A protein surface that mixes hydrocarbon with charges of both signs poses an awkward problem: a binder must cover the nonpolar parts without stranding a charge away from water. The surface in this case belonged to a death-on-curing family toxin of a type II toxin-antitoxin system from Solirubrobacterales, possibly one domain of the full protein.

Target sequence: MADYLLIAEAILDIDADHLKRTANLELVESALAAPLAGFGDHELHPEAATNAAILCSRLVRNHPLPDGNKRIAYICMREFLARNDLRWQRPSDDEAAEMVEGLASRESSEQEFVAWTARHITQRP

Starting minibinder, 86 residues: SMSEEKKKEYIKRIRKFIKAGEKVPASIYKGLALIADALEKGVLKSGKVIILKFIAEDSLDDGKIDKETYDEIKDTLREIQFLLMQ

All structures and binding outcomes below were computed, and none was measured. Each candidate was built from, and compared with, the best design so far, called the parent sequence. Every swap was in the binder.

At the start, the binder's third helix lay across a nonpolar patch that included the target's Ile7, Ala10, Ile11 and Ile75. Binder lysines met the target's Glu9, Asp13 and Glu79, while acidic residues farther along the helix faced its Arg78, Arg87 and Arg90.

The first candidate changed leucine 60 to phenylalanine, at a third-helix position with no steady target contact. Introduced into the parent sequence, the swap produced a gain in predicted binding. The ring only grazed the target's Arg87, and the binder's Gln81 gained a hydrogen bond to the target's Glu79. The benefit may therefore have been indirect. This candidate became the parent sequence.

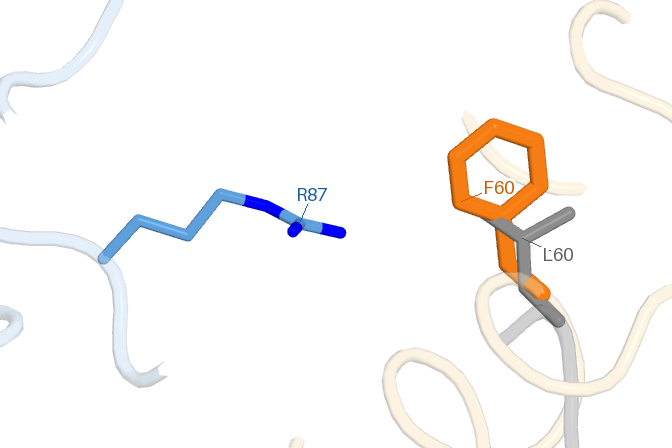
Leucine 60 to phenylalanine near the target's Arg87, with the old side chain gray, the new one orange and target residues blue. These views use one predicted model apiece and draw its polar contacts as dashes; only those that persist from model to model count as bonds in the text.

Glycine 47 to alanine altered a third-helix residue lying lightly against the target's Leu6, Ile7 and Ala10. For modelled binding, it was very harmful. No reliable bound arrangement emerged. Glycine lets helices approach closely, and there was probably no room for even a methyl group.

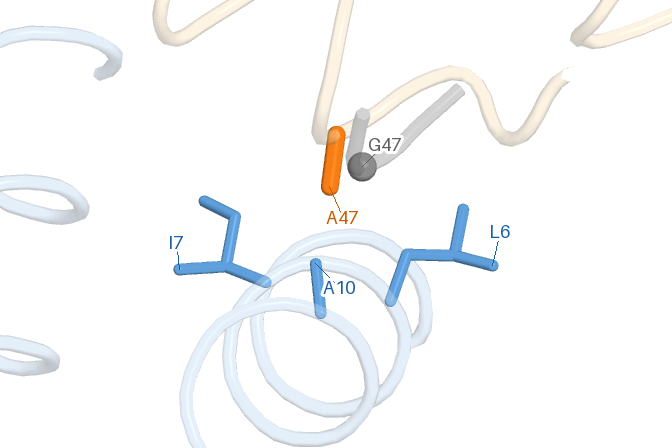
Glycine 47 to alanine, with the target's Leu6, Ile7 and Ala10.

Aspartate 58 to asparagine replaced a third-helix carboxylate that formed salt bridges with the target's Arg78 and Arg90. Predicted affinity fell steeply. The binder could no longer be placed with confidence. Since asparagine has nearly the same shape, the missing negative charge was the likely cause.

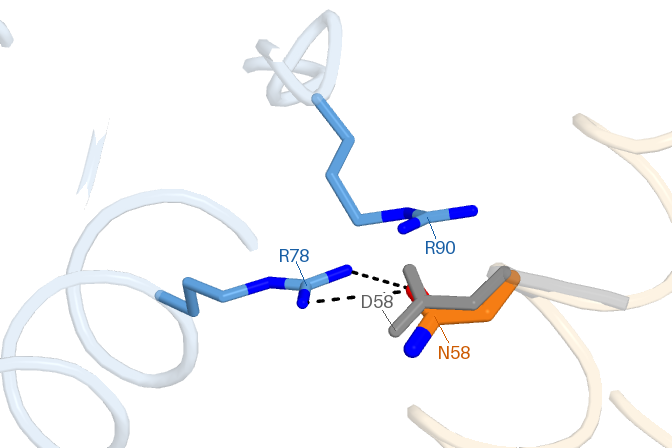
Aspartate 58 to asparagine, with the target's Arg78 and Arg90.

One candidate combined lysine 48 to leucine, phenylalanine 54 to isoleucine and, in the fourth helix, glutamine 81 to glutamate. Lys48 had touched the target's Ala10 and paired with Asp13, Phe54 had covered its Ile75, Arg78, Glu79 and Ala82, and Gln81 had bonded to its Glu79. Together the swaps produced a large loss in predicted binding. The binder shifted: Leu48 met the target's Leu6, Ile54 kept only Arg78 and Glu79, and Glu81 held nothing steadily. Lost charge pairing, a smaller nonpolar surface and repulsion between acids could each have contributed.

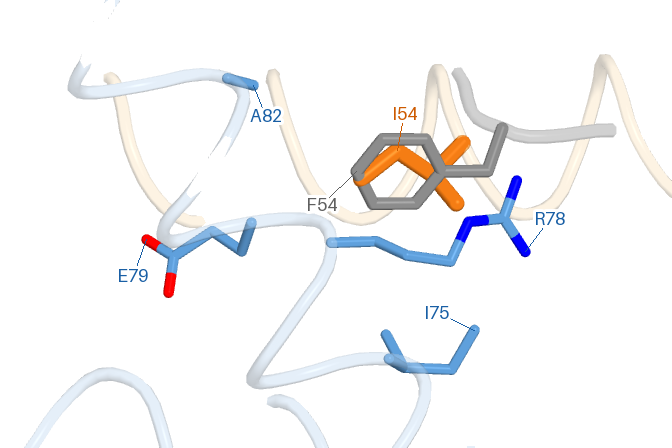
Phenylalanine 54 to isoleucine, with the target's Ile75, Arg78, Glu79 and Ala82.

Glutamate 57 to proline came with two fourth-helix swaps, lysine 74 to tyrosine and arginine 78 to histidine. In the parent sequence, Glu57 only brushed the target's Arg78, Arg87 and Trp88, and the other two had no steady partner. For computed binding, the combination was harmful. Pro57 and Tyr74 touched the target lightly, His78 stayed free, and Asp61 bonded to the backbone of the target's Arg90, but contacts with its Leu6, Ala10 and Ile75 were lost. Proline may have distorted the third helix, besides removing a charge.

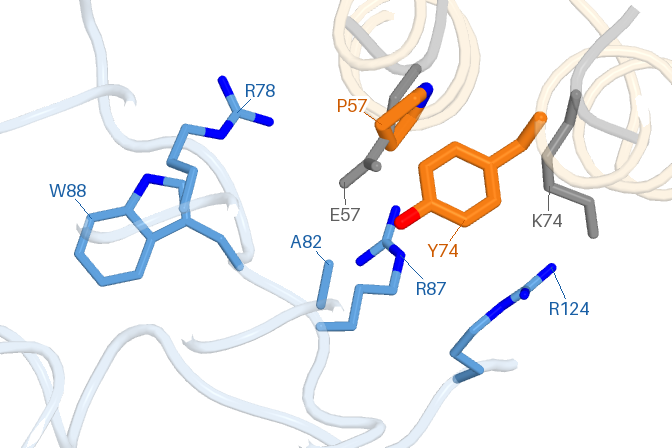
Glutamate 57 to proline and lysine 74 to tyrosine, with the target's Arg78, Ala82, Arg87, Trp88 and Arg124.

Glutamate 57 to serine changed the same lightly engaged residue on its own. Predicted affinity went down sharply. Serine made no lasting contact. So large an effect suggested that the glutamate attracted the nearby target arginines even without close pairing.

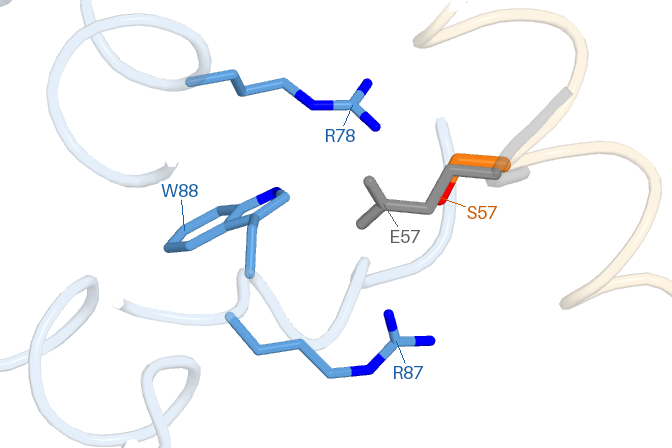
Glutamate 57 to serine, with the target's Arg78, Arg87 and Trp88.

Lysine 53 to glutamate and aspartate 58 to lysine were joined by arginine 78 to methionine. Lys53 had paired with the target's Glu79, and Asp58 with its Arg78 and Arg90, while the binder's own Arg78 had no steady partner. In the parent sequence, these swaps produced a severe loss in modelled binding. No dependable complex was found, plausibly because both charge reversals turned attraction into repulsion.

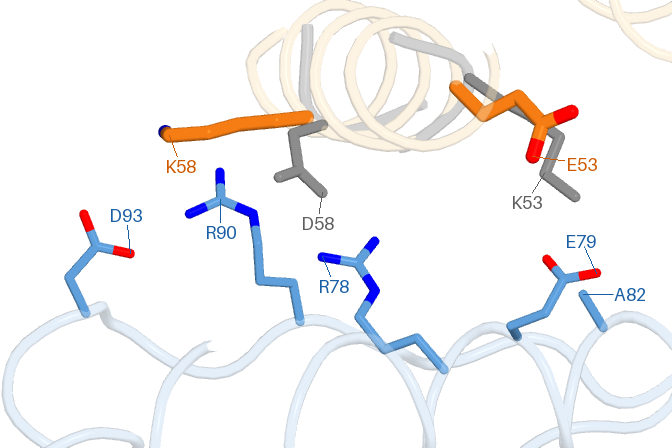
Aspartate 58 to lysine and lysine 53 to glutamate, laid onto the parent's pose, with the target's Arg78, Glu79 and Arg90.

Another candidate carried lysine 8 to glutamate, phenylalanine 54 to tyrosine and methionine 85 to glutamate. Lys8, in the first helix, had no target partner, Phe54 covered the target's Ile75, Arg78, Glu79 and Ala82, and Met85, in the fourth helix, rested against its Arg83. For predicted binding, the set was beneficial. Tyr54 kept most of the ring's contacts and added hydrogen bonds to the target's Glu79 and to the backbone at Arg78 and Glu79. Glu85 paired with the target's Arg83, though close to its like-charged Asp3, Glu57 gained a salt bridge to Arg87, and Glu8 remained unengaged. The new polar contacts probably helped, but no single swap could be credited. All three entered the parent sequence.

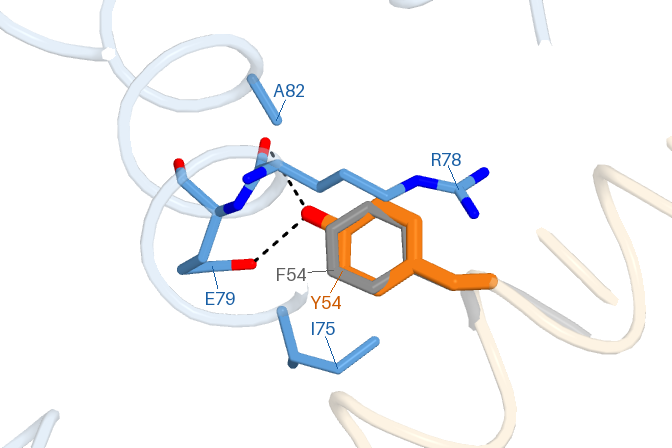
Phenylalanine 54 to tyrosine, with the target's Ile75, Arg78, Glu79 and Ala82.

Isoleucine 50 to arginine, aspartate 62 to glutamine and glutamate 85 to tyrosine were made together. Ile50 had nestled against the target's Ile7 and Glu79, while Asp62 and Glu85 had paired with its Arg90 and Arg83, respectively. Predicted affinity dropped greatly. In an altered pose, Arg50 paired with the target's Glu79 but approached its positive Arg83, Gln62 met its Arg71, and Tyr85 lost contact. The new salt bridge apparently could not repay the pairings and nonpolar contact given up.

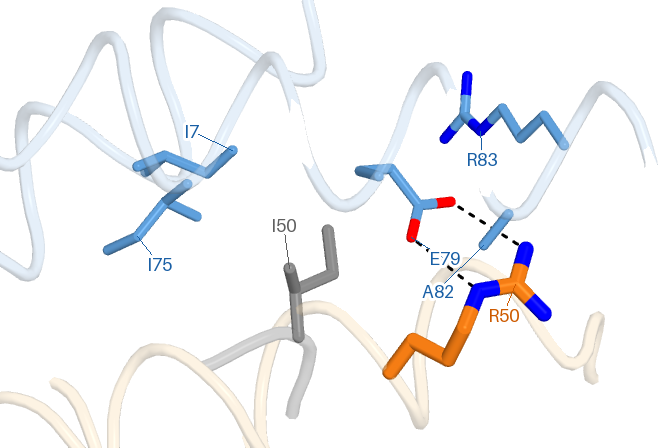
Isoleucine 50 to arginine, with the target's Ile7, Ile75, Glu79, Ala82 and Arg83.

Phenylalanine 82 to tyrosine involved a fourth-helix residue with no steady target contact. It produced no net change in computed binding. The added hydroxyl found no target partner, and the swap was not kept.

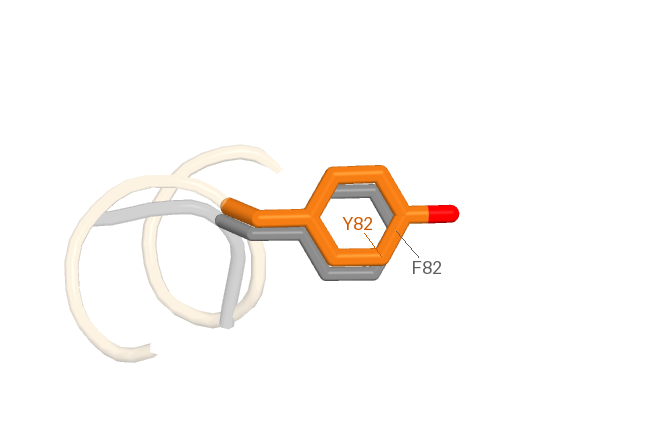
Phenylalanine 82 to tyrosine, with no target residue close enough to draw.

Valine 24 to isoleucine enlarged a loop residue away from the interface. For predicted binding, it was inconsequential. Isoleucine likewise stayed clear of the target, and the parent sequence stood.

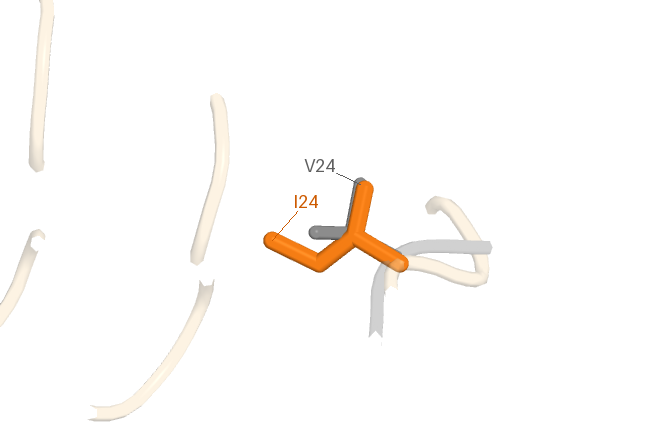
Valine 24 to isoleucine, with no target residue nearby.

Isoleucine 50 to leucine accompanied glutamate 57 to leucine and glutamate 85 to methionine. Ile50 had contacted the target's Ile7 and Glu79, Glu57 had bridged its Arg78 and Arg87, and Glu85 had paired with its Arg83. Predicted affinity went far down. The binder settled differently, with Leu50 on the target's Ala10, Leu57 on Arg78, and Met85 on Leu6 and Glu9. Hydrocarbon seemed a poor substitute for acids facing arginines.

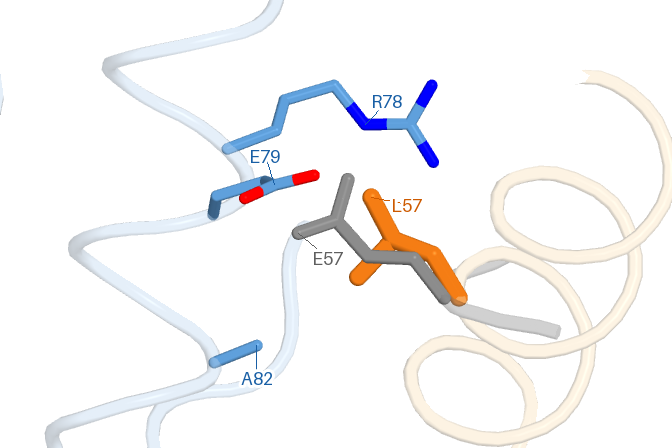
Glutamate 57 to leucine, with the old binder laid onto the new pose beside the target's Arg78, Glu79 and Ala82.

Glycine 47 to valine, phenylalanine 60 to isoleucine and glutamate 85 to methionine formed another candidate. Gly47 had skirted the target's Leu6, Ile7 and Ala10, Phe60 had grazed its Arg87, and Glu85 had paired with its Arg83. The swaps produced a heavy loss in modelled binding. No trustworthy placement resulted. Given the alanine result, crowding at position 47 was a likely contributor, though it was not isolated here.

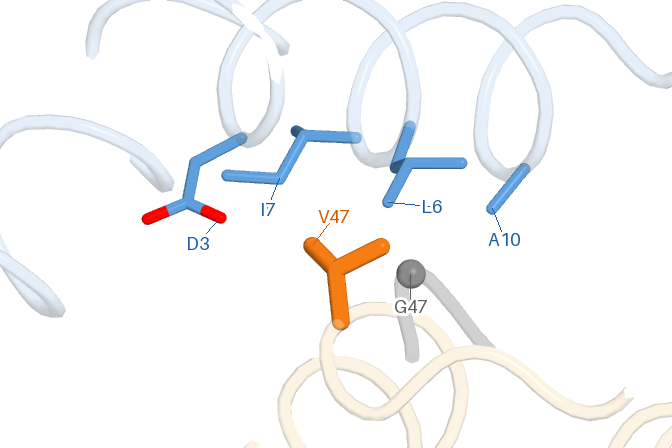
Glycine 47 to valine, with the target's Asp3, Leu6, Ile7 and Ala10.

Phenylalanine 60 to tyrosine added a hydroxyl to the ring that grazed the target's Arg87. For computed binding, it made little difference. Tyrosine touched Arg87 just as lightly, presumably too peripheral to matter, while the binder's Lys48 gained a backbone hydrogen bond with the target's Ala10. Phenylalanine was retained.

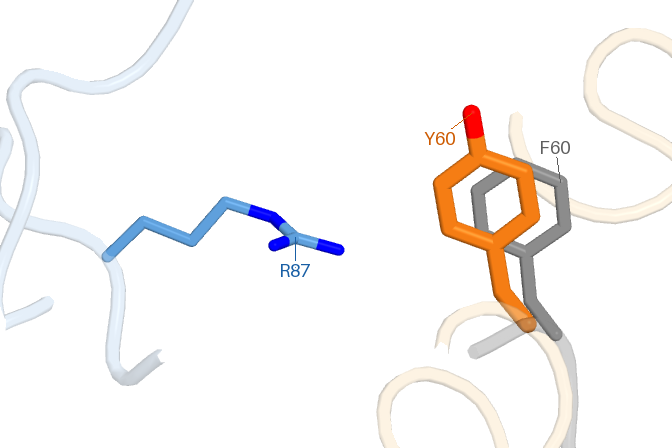
Phenylalanine 60 to tyrosine, with the target's Arg87.

Lysine 48 to arginine, isoleucine 50 to leucine and aspartate 62 to proline were tested together. Lys48 had met the target's Ala10 and Asp13, Ile50 its Ile7 and Glu79, and Asp62 its Arg90. Predicted affinity declined sharply. The position of the binder became uncertain. Proline removed a charge and may have disturbed the helix, but the two conservative swaps could also have spoiled the fit.

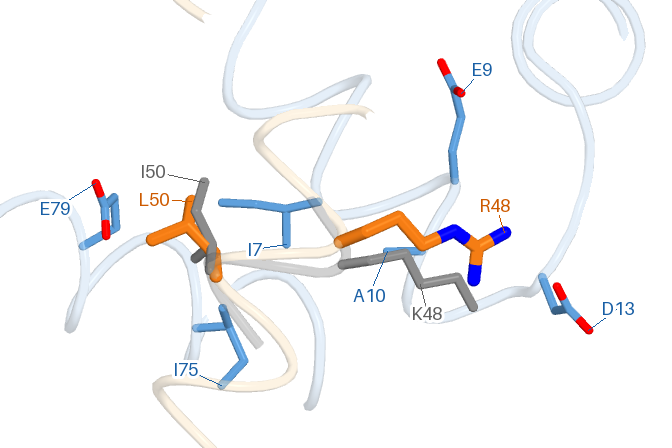
Lysine 48 to arginine and isoleucine 50 to leucine, laid onto the parent's pose, with the target's Ile7, Ala10, Asp13 and Glu79.

Lysine 48 to histidine changed only the residue that lay on the target's Ala10 and paired with Asp13. Introduced into the parent sequence, it produced a large loss in predicted binding. Histidine kept Ala10 but not the salt bridge, and the binder's Lys45 and Gln81 lost their contacts with the target's Leu6 and Glu79, respectively. Shorter and mostly uncharged, histidine probably could not anchor this end of the helix.

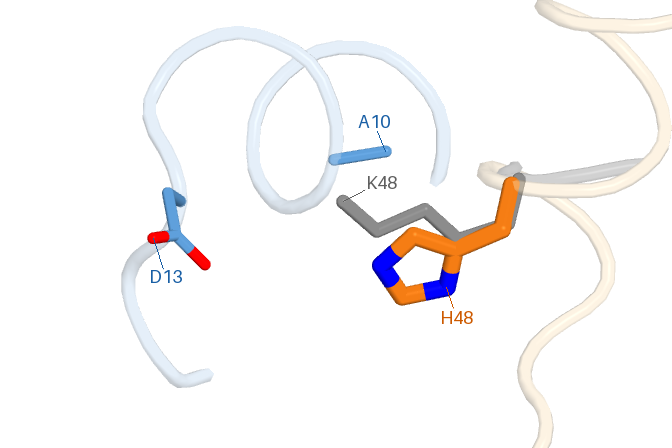
Lysine 48 to histidine, with the target's Ala10 and Asp13.

Tyrosine 54 to tryptophan enlarged the ring that covered the target's Ile75 and bonded to its Arg78 and Glu79. For modelled binding, it was very harmful. Tryptophan additionally reached Ala82 and still bonded to Glu79, but the backbone hydrogen bonds vanished, as did the salt bridge from the binder's Glu57 to the target's Arg87. The bulkier ring may have disturbed a close polar fit.

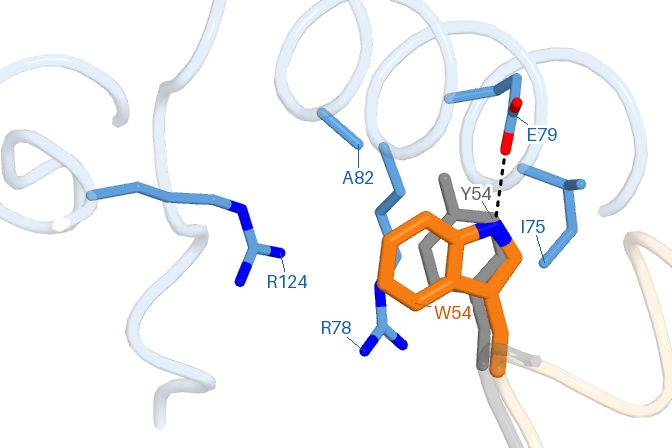
Tyrosine 54 to tryptophan, with the target's Ile75, Arg78, Glu79 and Ala82.

Lysine 67 to proline affected a fourth-helix residue without a target partner. Predicted affinity stayed about the same. Proline made no contact either, and was perhaps tolerated because it sat near the start of its helix. It was not adopted.

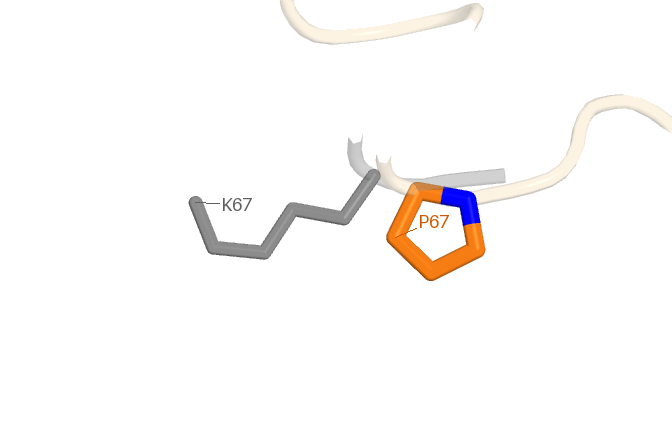
Lysine 67 to proline, with no target residue within drawing range.

Phenylalanine 60 to arginine replaced the ring at the edge of the target's Arg87. It produced no net change in computed binding. Arg60 sat near the like-charged Arg87, and the binder's Lys48 gained a hydrogen bond to the target's Ala10 backbone. A ring was apparently unnecessary here, and the contacts left phenylalanine's earlier advantage over leucine unexplained. The parent sequence stood.

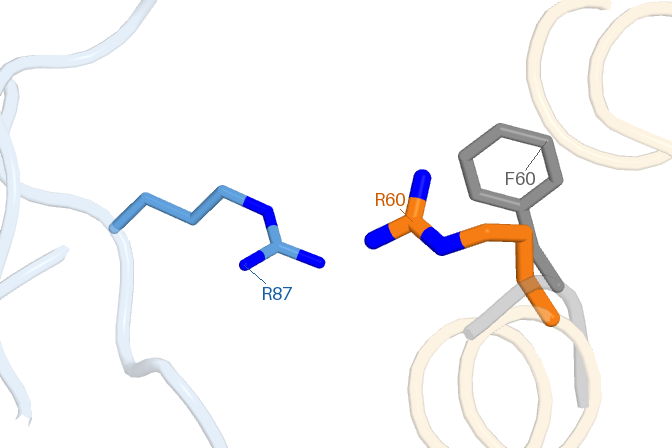
Phenylalanine 60 to arginine, with the target's Arg87.

The best design overall carried lysine 8 to glutamate, phenylalanine 54 to tyrosine, leucine 60 to phenylalanine and methionine 85 to glutamate. Its predicted binding was far better than the starting design's, and its interface was modelled with confidence.

Final sequence: SMSEEKKEEYIKRIRKFIKAGEKVPASIYKGLALIADALEKGVLKSGKVIILKYIAEDSFDDGKIDKETYDEIKDTLREIQFLLEQ

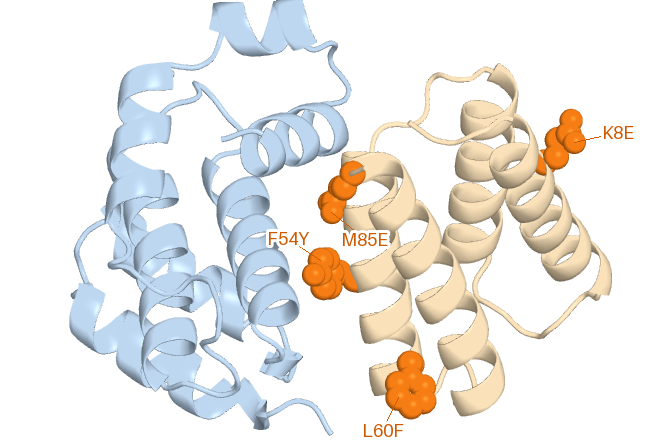
The final complex, with the target pale blue, the binder pale orange and side chains differing from the start as orange spheres.

The predictions favored a binder helix that fitted the nonpolar patch closely and matched the charges around it. Gly47 allowed a close approach, Ile50 and Ile51 covered the target's Ile7, Ala10 and Ile11, and Tyr54 supplied both a ring against its Ile75 and hydrogen bonds around its Glu79. The binder's Lys45, Lys48 and Lys53 answered the target's Glu9, Asp13 and Glu79, while Glu57, Asp58, Asp61 and Asp62 answered its Arg78, Arg87 and Arg90. From the fourth helix, Gln81 and Glu85 reached the target's Glu79 and Arg83.

Single swaps gave the firmest guidance on what to avoid: added bulk at binder position 47, tryptophan at 54, histidine for the lysine at 48, and loss of the negative charge at 57 or 58. Positions 24, 67 and 82 tolerated the swaps tried, and position 60 accepted phenylalanine, tyrosine or arginine about equally in the predictions.